Engineer: The target is a bacterial YcgN family cysteine cluster protein.

Target sequence: MDKYFWEIKSLHEMTETEWESLCDGCSMCCLEKIEYEDTGEVLYTCVACMHLDITDCSCKEYKNRFISTNCKKITAENILDMKWLPDTCAYKTIAEGRSLEWWHPLISGDKNTIHDAGISISNIAISGKYIHPDDLESYVIQVN

Starting nanobody, numbered sequentially along the chain: EVQLVESGGGLVQAGGSLRLSCVASGITRGLAGMAWYRQPPGNERDWVATIFGDNPKYADSVKGRFTVSRDNAKNTLYLQMNSLEPEDTATYYCWDHFRAIWGQGTLVTVSS

The predicted pose of the binder on its target:
Amino acid sequence: MDKYFWEIKSLHEMTETEWESLCDGCSMCCLEKIEYEDTGEVLYTCVACMHLDITDCSCKEYKNRFISTNCKKITAENILDMKWLPDTCAYKTIAEGRSLEWWHPLISGDKNTIHDAGISISNIAISGKYIHPDDLESYVIQVN
Amino acid sequence: EVQLVESGGGLVQAGGSLRLSCVASGITRGLAGMAWYRQPPGNERDWVATIFGDNPKYADSVKGRFTVSRDNAKNTLYLQMNSLEPEDTATYYCWDHFRAIWGQGTLVTVSS
């Protein structure tokens, strides 16, 4: 069986199309986060970015997301420095030499597998459209 | 190092109930996003349930029969399984959505 491109190529050898295809569509990076400046601690909330459609995990501002939002571009140069990303992020998985899971579209051949496998935040996160930023702390999911 | 350990599996007759536990060790914060998967003998691993914060989501095959919950004071994820059917026979695994860790699994056998 031939190896996948991400098993053969270094991160910098990938084309833009190949790099973009590594995203599995889980959308966990679109969750609003609270960063505590004094400790550097980052806590996730169950509130999704206001530009995300929480039903299919599509971004309404995708083309302009790095210009008109606080969205951060993930690159081969910065991926290992983005400590706030969940360890399940496909970019982080590949950068650290781990294998993609069976739900990944490049493994399954179907972009919807990640939603059907219960991995994405589709239909479980709360849309940020109606959540005031001052209220985000009450939506932190790591404290009970 | 973070580890997940499942327990509570065993042999049960159809129509019966079991409660599975998944205990996380080596963590300093609570469980944020967790899931249960199962692997029937000779088959692929299937999704069962996900809990994100306190918001659960279920596969269609288990809706109304299974309940996922968490107790962050104990760093424990639970799966309450009711009205068990022979088709629920599988090794059950827990998965941490943020830490990318699988548990070792616990076997559930449902006899007809």

Analyst: All structures and outcomes here are computed predictions, untested by experiment.

Engineer: The first mutant combines R29Y and F52Y. In CDR1, Arg29 forms a salt bridge with target Glu41 and rests against Leu43. In CDR2, Phe52 sits among the target's Met28, Leu31, Cys46, Ile121, Ile124 and Ile141. What happens to predicted affinity?

Analyst: Predicted affinity falls sharply, and no reliable binding pose emerges. Losing the charge pair could be responsible, as could putting a hydroxyl into a greasy patch. The starting design remains the incumbent.

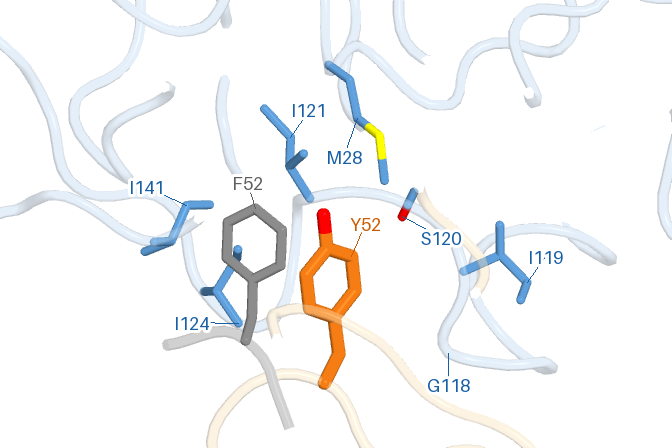
F52Y near target Met28, Ile121, Ile124 and Ile141, with the old side chain gray, the new one orange and target residues blue. These views use one predicted model apiece and draw its polar contacts as dashes; the description keeps to bonds found in a majority of the models.

Engineer: Gly53 in CDR2 only grazes target Ile141. Would G53N be expected to raise or lower binding?

Analyst: Lower it greatly, by the prediction, leaving the pose uncertain. The loop may need glycine's backbone freedom, or lack room for a side chain.

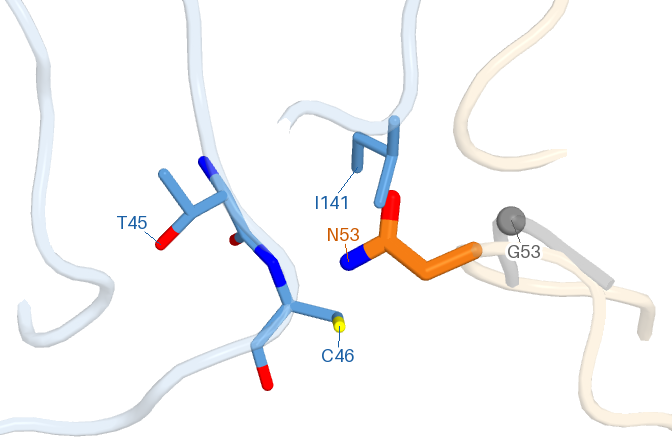
G53N laid onto the earlier pose, near target Thr45, Cys46 and Ile141.

Engineer: Ala100 in CDR3 lies against target Asp87 and Thr88. Is A100E a gain, a loss or neutral?

Analyst: A large predicted loss, with no dependable pose. Glutamate probably crowds a snug site, and repulsion from Asp87 may add to the cost.

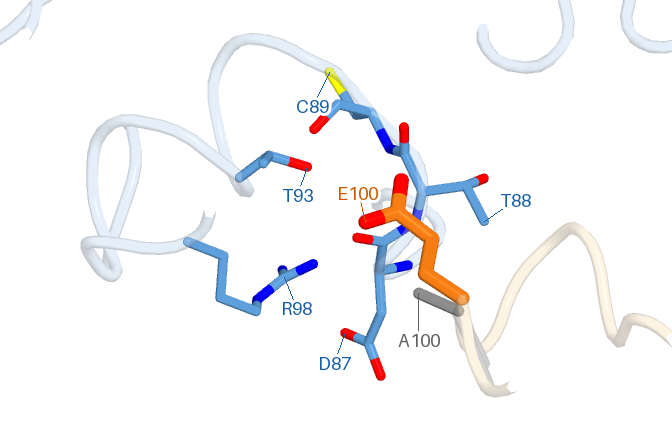
A100E laid onto the earlier pose, near target Asp87, Thr88 and Arg98.

Engineer: Gly30 in CDR1 brushes target Gln142. Phe98 in CDR3 packs against the target's Met28, Tyr44, Pro86 and Ile141, and makes a backbone hydrogen bond with Asp87. Should G30K with F98Y improve the binder?

Analyst: No, expect a steep decline, with no clear placement on the target. Lysine may disturb CDR1, or the added hydroxyl may fit poorly among nonpolar neighbours.

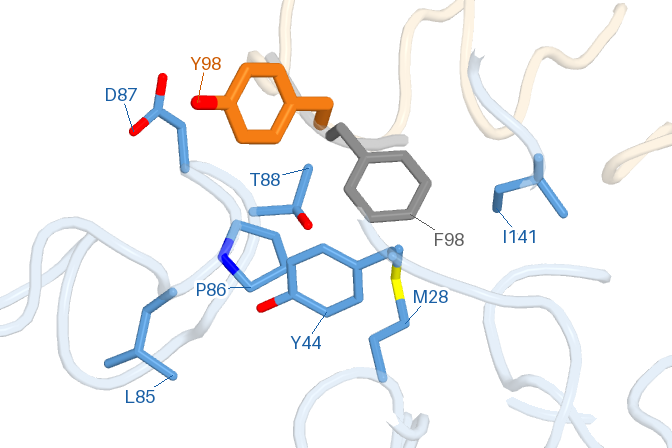
F98Y laid onto the earlier pose, near target Met28, Tyr44, Pro86 and Ile141.

Engineer: Gly33 in CDR1 has no lasting target contact, and Pro56 in CDR2 just reaches target Ile124. What's the verdict on G33F with P56A?

Analyst: Favourable: predicted binding improves, and this becomes the incumbent. Phe33 packs against target Met28 and Ile121, while Ala56 remains peripheral. Phe52 trades target Ile121 for Ala125, and Arg29 picks up target Gln142. The new ring plausibly fills vacant hydrophobic space, though removing proline could also help.

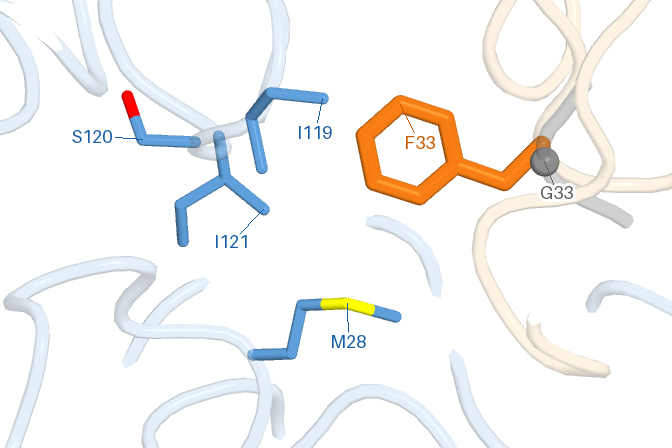
G33F near target Met28, Ile119, Ser120 and Ile121.

Engineer: Back to Phe98, in its pocket of target Met28, Tyr44, Pro86 and Ile141. Does F98I reduce predicted affinity?

Analyst: Yes, predicted affinity drops heavily and no convincing pose remains. Isoleucine is hydrophobic too, so the pocket seems to need the shape of a flat ring.

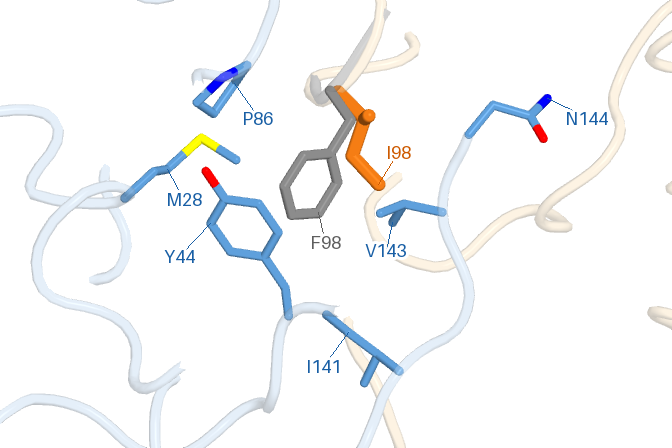
F98I laid onto the earlier pose, near target Met28, Tyr44, Pro86 and Ile141.

Engineer: In CDR2, Asp54 makes no consistent target contact and Ala56 skims target Ile124. What happens to computed affinity with D54N and A56T?

Analyst: Predicted affinity rises, and both changes join the incumbent. The contacts don't explain it: neither position gains any, and the binder's Thr50 loses its hydrogen bond to the backbone of target Gly118. Removing a negative charge or altering the loop's preferred shape might contribute.

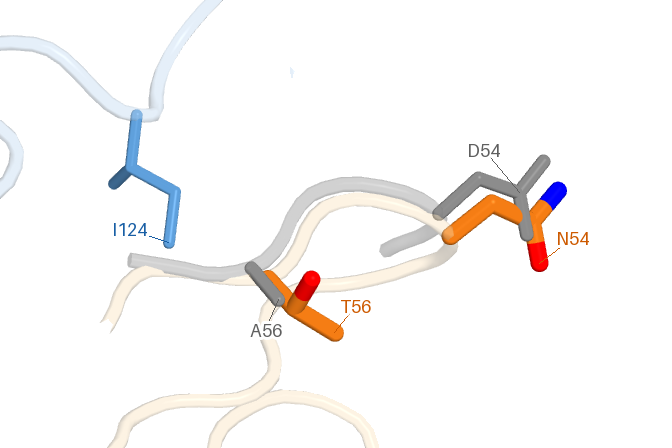
D54N and A56T with target Ile124.

Engineer: Gly53 lightly touches target Ile141, while nearby Asn55 packs against target Ile124 and hydrogen-bonds to its backbone. Is G53Y with N55G predicted to raise or lower binding?

Analyst: It is predicted to lower it substantially, and the pose is unresolved. This adds bulk where even asparagine fares badly and removes a hydrogen-bonding side chain. Either could unseat CDR2.

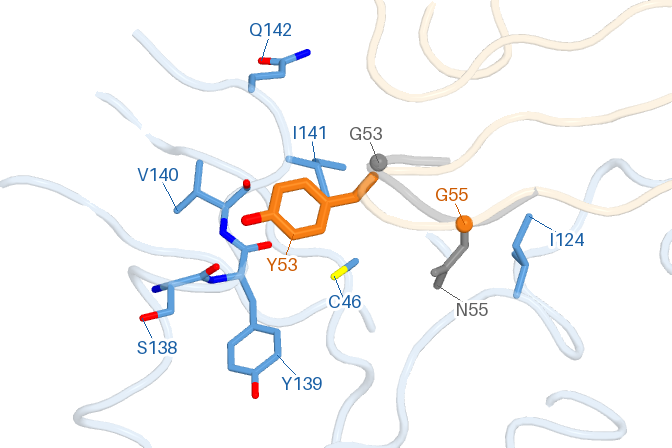
G53Y and N55G laid onto the earlier pose, near target Cys46, Ile124 and Ile141.

Engineer: Phe33 covers target Met28 and Ile121, and Gly53 sits at the edge of target Ile141. How would you label F33G with G53L?

Analyst: A large predicted loss, without a trustworthy pose. Removing the ring presumably costs packing. Also, every replacement for Gly53 so far, polar or hydrophobic, accompanies a steep drop, suggesting a constraint of space or backbone shape.

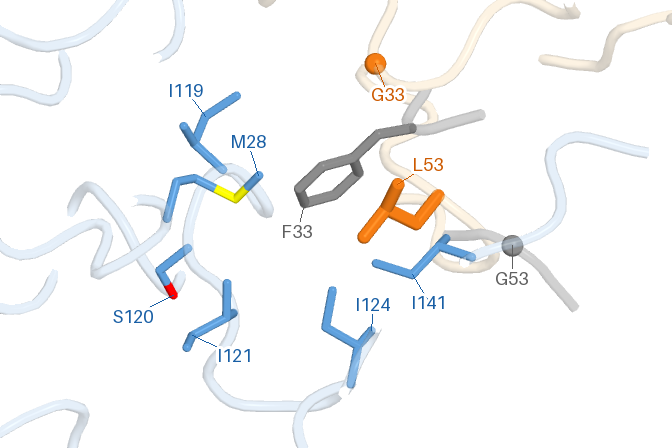
F33G and G53L near target Met28, Ile121, Ile124 and Ile141.

Engineer: Arg29 pairs with target Glu41 and touches Leu43, while Phe98 occupies the pocket by target Tyr44 and Pro86. Should R29Y with F98Y bring improvement?

Analyst: No, expect a severe decline, with no settled pose. Tyrosine cannot replace the salt bridge, and its hydroxyl may not suit the pocket. Each change now appears in two poor mutants, but neither appears alone.

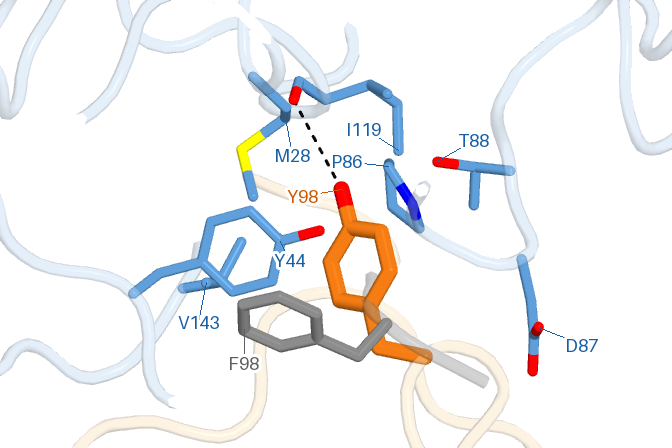
F98Y near target Met28, Tyr44, Pro86 and Asp87.

Engineer: Phe33 contacts target Met28 and Ile121. Phe52 contacts the target's Leu31, Cys46, Ile124, Ala125 and Ile141. What's the verdict on F33L with F52W?

Analyst: Unfavourable, with much weaker predicted binding. Leu33 keeps Met28 but swaps Ile121 for Ile124, and Trp52 retains only Ile124 and Ile141. The binder's Lys57 gains a hydrogen bond to target Asn123, but Asn55 loses its bond to Ile124, and Ala32 and Thr50 lose some packing. Tryptophan may be too bulky, though leucine could share the blame.

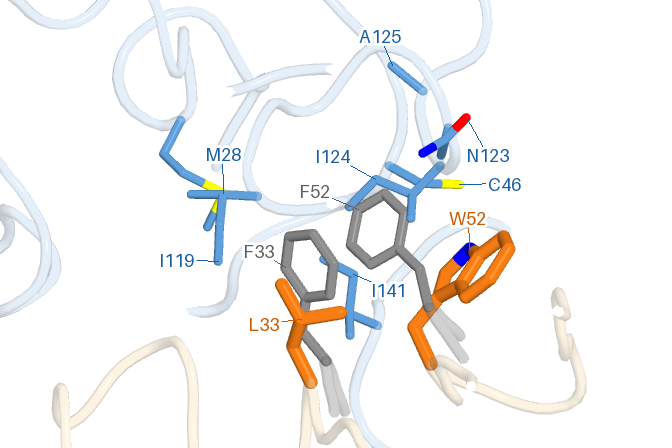
F33L and F52W near target Met28, Cys46, Ile124 and Ile141.

Engineer: In CDR3, Asp96 grazes target Thr88. His97 packs against target Met28 and Ile119, and hydrogen-bonds to Ile119's backbone and, through its own backbone, to Thr88. Does D96A with H97G reduce modelled affinity?

Analyst: Yes, greatly, according to the prediction. Ala96 still grazes Thr88, but Gly97 keeps only its backbone bond, and Phe33 loses target Ile121. A new salt bridge from the binder's Arg99 to target Asp87 doesn't compensate. The missing histidine ring is the likelier cause, since it supplies both packing and a polar link.

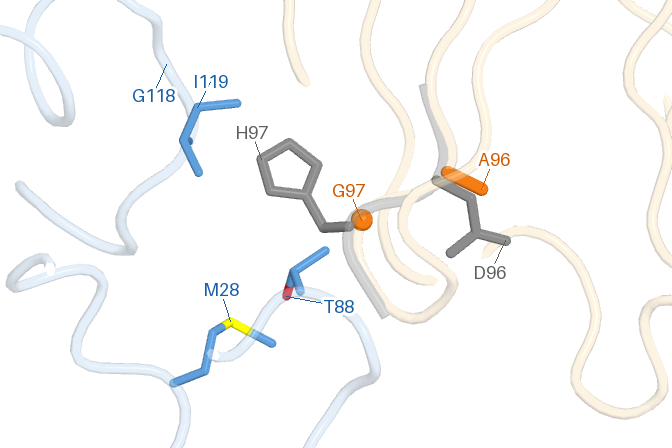
D96A and H97G near target Met28, Thr88 and Ile119.

Engineer: Take Phe52 again, against target Leu31, Cys46, Ile124, Ala125 and Ile141. What happens to predicted affinity with F52L alone?

Analyst: Predicted affinity rises, making this the incumbent. Leu52 keeps Cys46, Ile124 and Ala125 while giving up the other two, and the binder's Lys57 now packs against target Asn123. A smaller hydrophobic side chain may let CDR2 settle more comfortably, which also fits the poor mutants carrying tyrosine or tryptophan here.

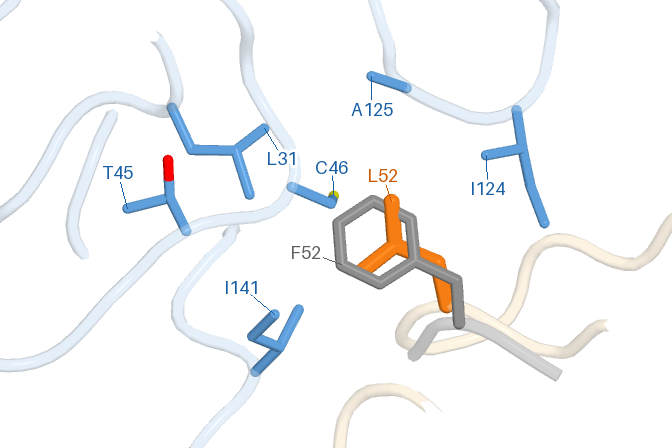
F52L near target Leu31, Cys46, Ile124, Ala125 and Ile141.

Engineer: Gly30 now makes a backbone-to-backbone hydrogen bond with target Val143, and Thr56 has only a glancing contact with target Ile124. Would G30D with T56F be expected to raise or lower binding?

Analyst: It is expected to lower it a lot. Asp30 loses that bond and merely brushes target Ile141 and Gln142, while Arg29 comes off target Leu43. Phe56 gains nothing. With lysine at 30 also in a poor mutant, glycine may be what lets CDR1 lie along this target strand, though neither change is isolated.

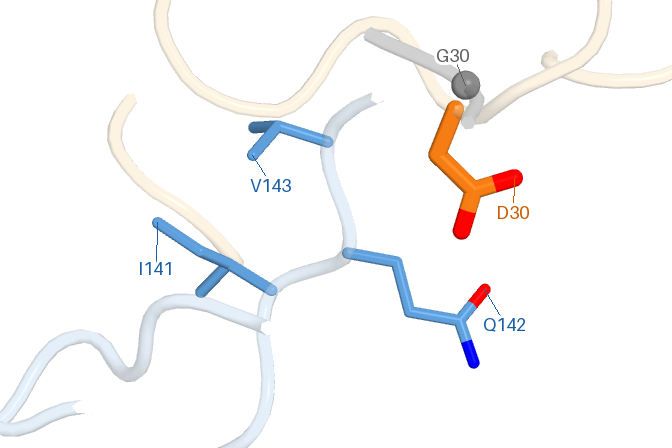
G30D near target Ile141, Gln142 and Val143.

Engineer: Ala100 still rests on target Asp87 and Thr88. Is A100L a gain, a loss or neutral?

Analyst: A large predicted loss, and the pose is again uncertain. Neutral leucine and charged glutamate both fare badly, so size is probably the main limit.

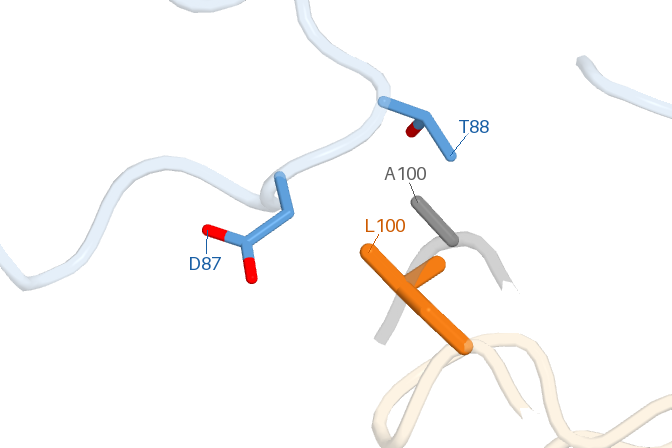
A100L beside target Asp87 and Thr88.

Engineer: Asn55 hydrogen-bonds to the backbone of target Ile124. His97 touches target Met28 and bonds to Thr88 and Ile119. Should we expect improvement from N55Y with H97P?

Analyst: No, expect a major decline. Tyr55 trades its hydrogen bond for packing on target Cys46 and Ile126. Pro97 keeps Met28 and the Thr88 bond but loses Ile119. The binder's Arg29, Ala32 and Ala100 also shed contacts. Added packing apparently cannot make up for the lost bonds to the target backbone, though proline may also distort CDR3.

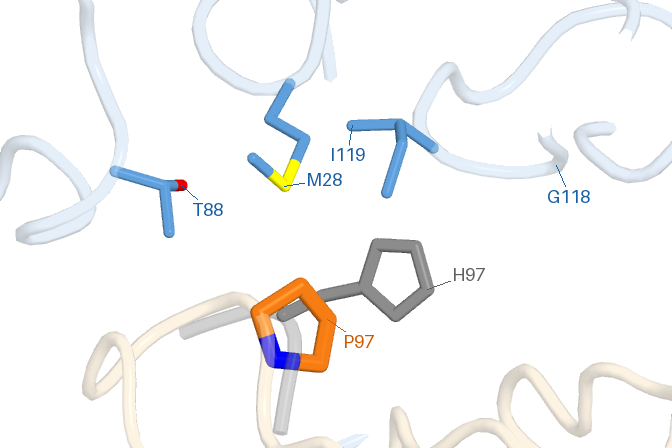
H97P near target Met28, Thr88 and Ile119.

Engineer: Thr28 in CDR1 lightly touches target Val143 and Asn144, and Phe33 lies against target Met28 and Ile121. What's the verdict on T28I with F33G?

Analyst: Strongly unfavourable for predicted binding. Ile28 only skims Asn144, and Gly33 has no stable contact. Leu52 loses target Cys46 and Ala125, while Lys57 shifts from target Asn123 to Gly118. Phe33 may therefore support CDR2 as well as covering the target, although T28I could contribute.

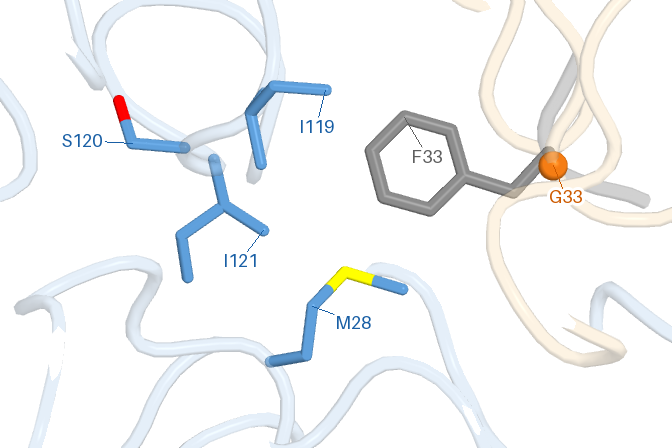
F33G near target Met28, Ile119, Ser120 and Ile121.

Engineer: Which design comes out best overall?

Analyst: The incumbent carrying G33F, F52L, D54N and P56T, the last by way of alanine. Its predicted binding is far better than the starting design's, and its interface is modelled with confidence.

Final sequence: EVQLVESGGGLVQAGGSLRLSCVASGITRGLAFMAWYRQPPGNERDWVATILGNNTKYADSVKGRFTVSRDNAKNTLYLQMNSLEPEDTATYYCWDHFRAIWGQGTLVTVSS

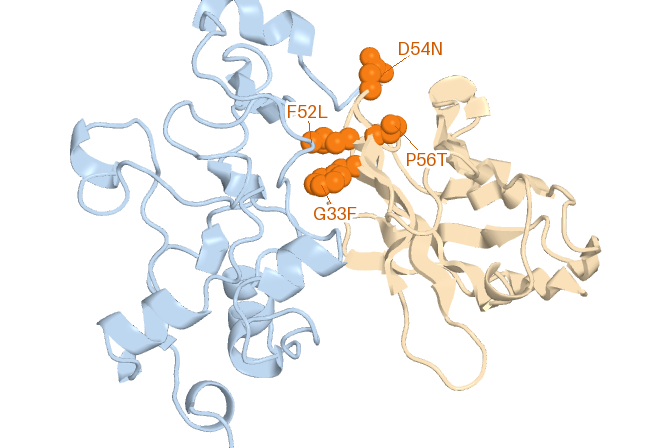
The final complex, with the target pale blue, the binder pale orange and side chains that differ from the start as orange spheres.

Engineer: What does this target want from a binder?

Analyst: The predictions favor closely fitted hydrophobic side chains: Phe98 in the target's Met28, Tyr44, Pro86 and Ile141 pocket, Phe33 over Met28 and Ile121, and the smaller Leu52 against Cys46, Ile124 and Ala125. The binder's Trp47, Trp95 and Trp102 add packing, though no mutant probes them.

Around that core, they favor Arg29 paired with target Glu41, and Asn55 and His97 bonding to the target backbone at Ile124 and Ile119. That evidence comes from paired changes, as does the unexplained preference for Asn54 with Thr56.

They argue against enlarging Gly53 or Ala100 and against swapping Phe98's ring for a branched chain. Less certainly, they disfavor replacing Gly30, shrinking Phe33 or putting larger aromatics at 52. A lightly touching residue here does not necessarily have room to grow.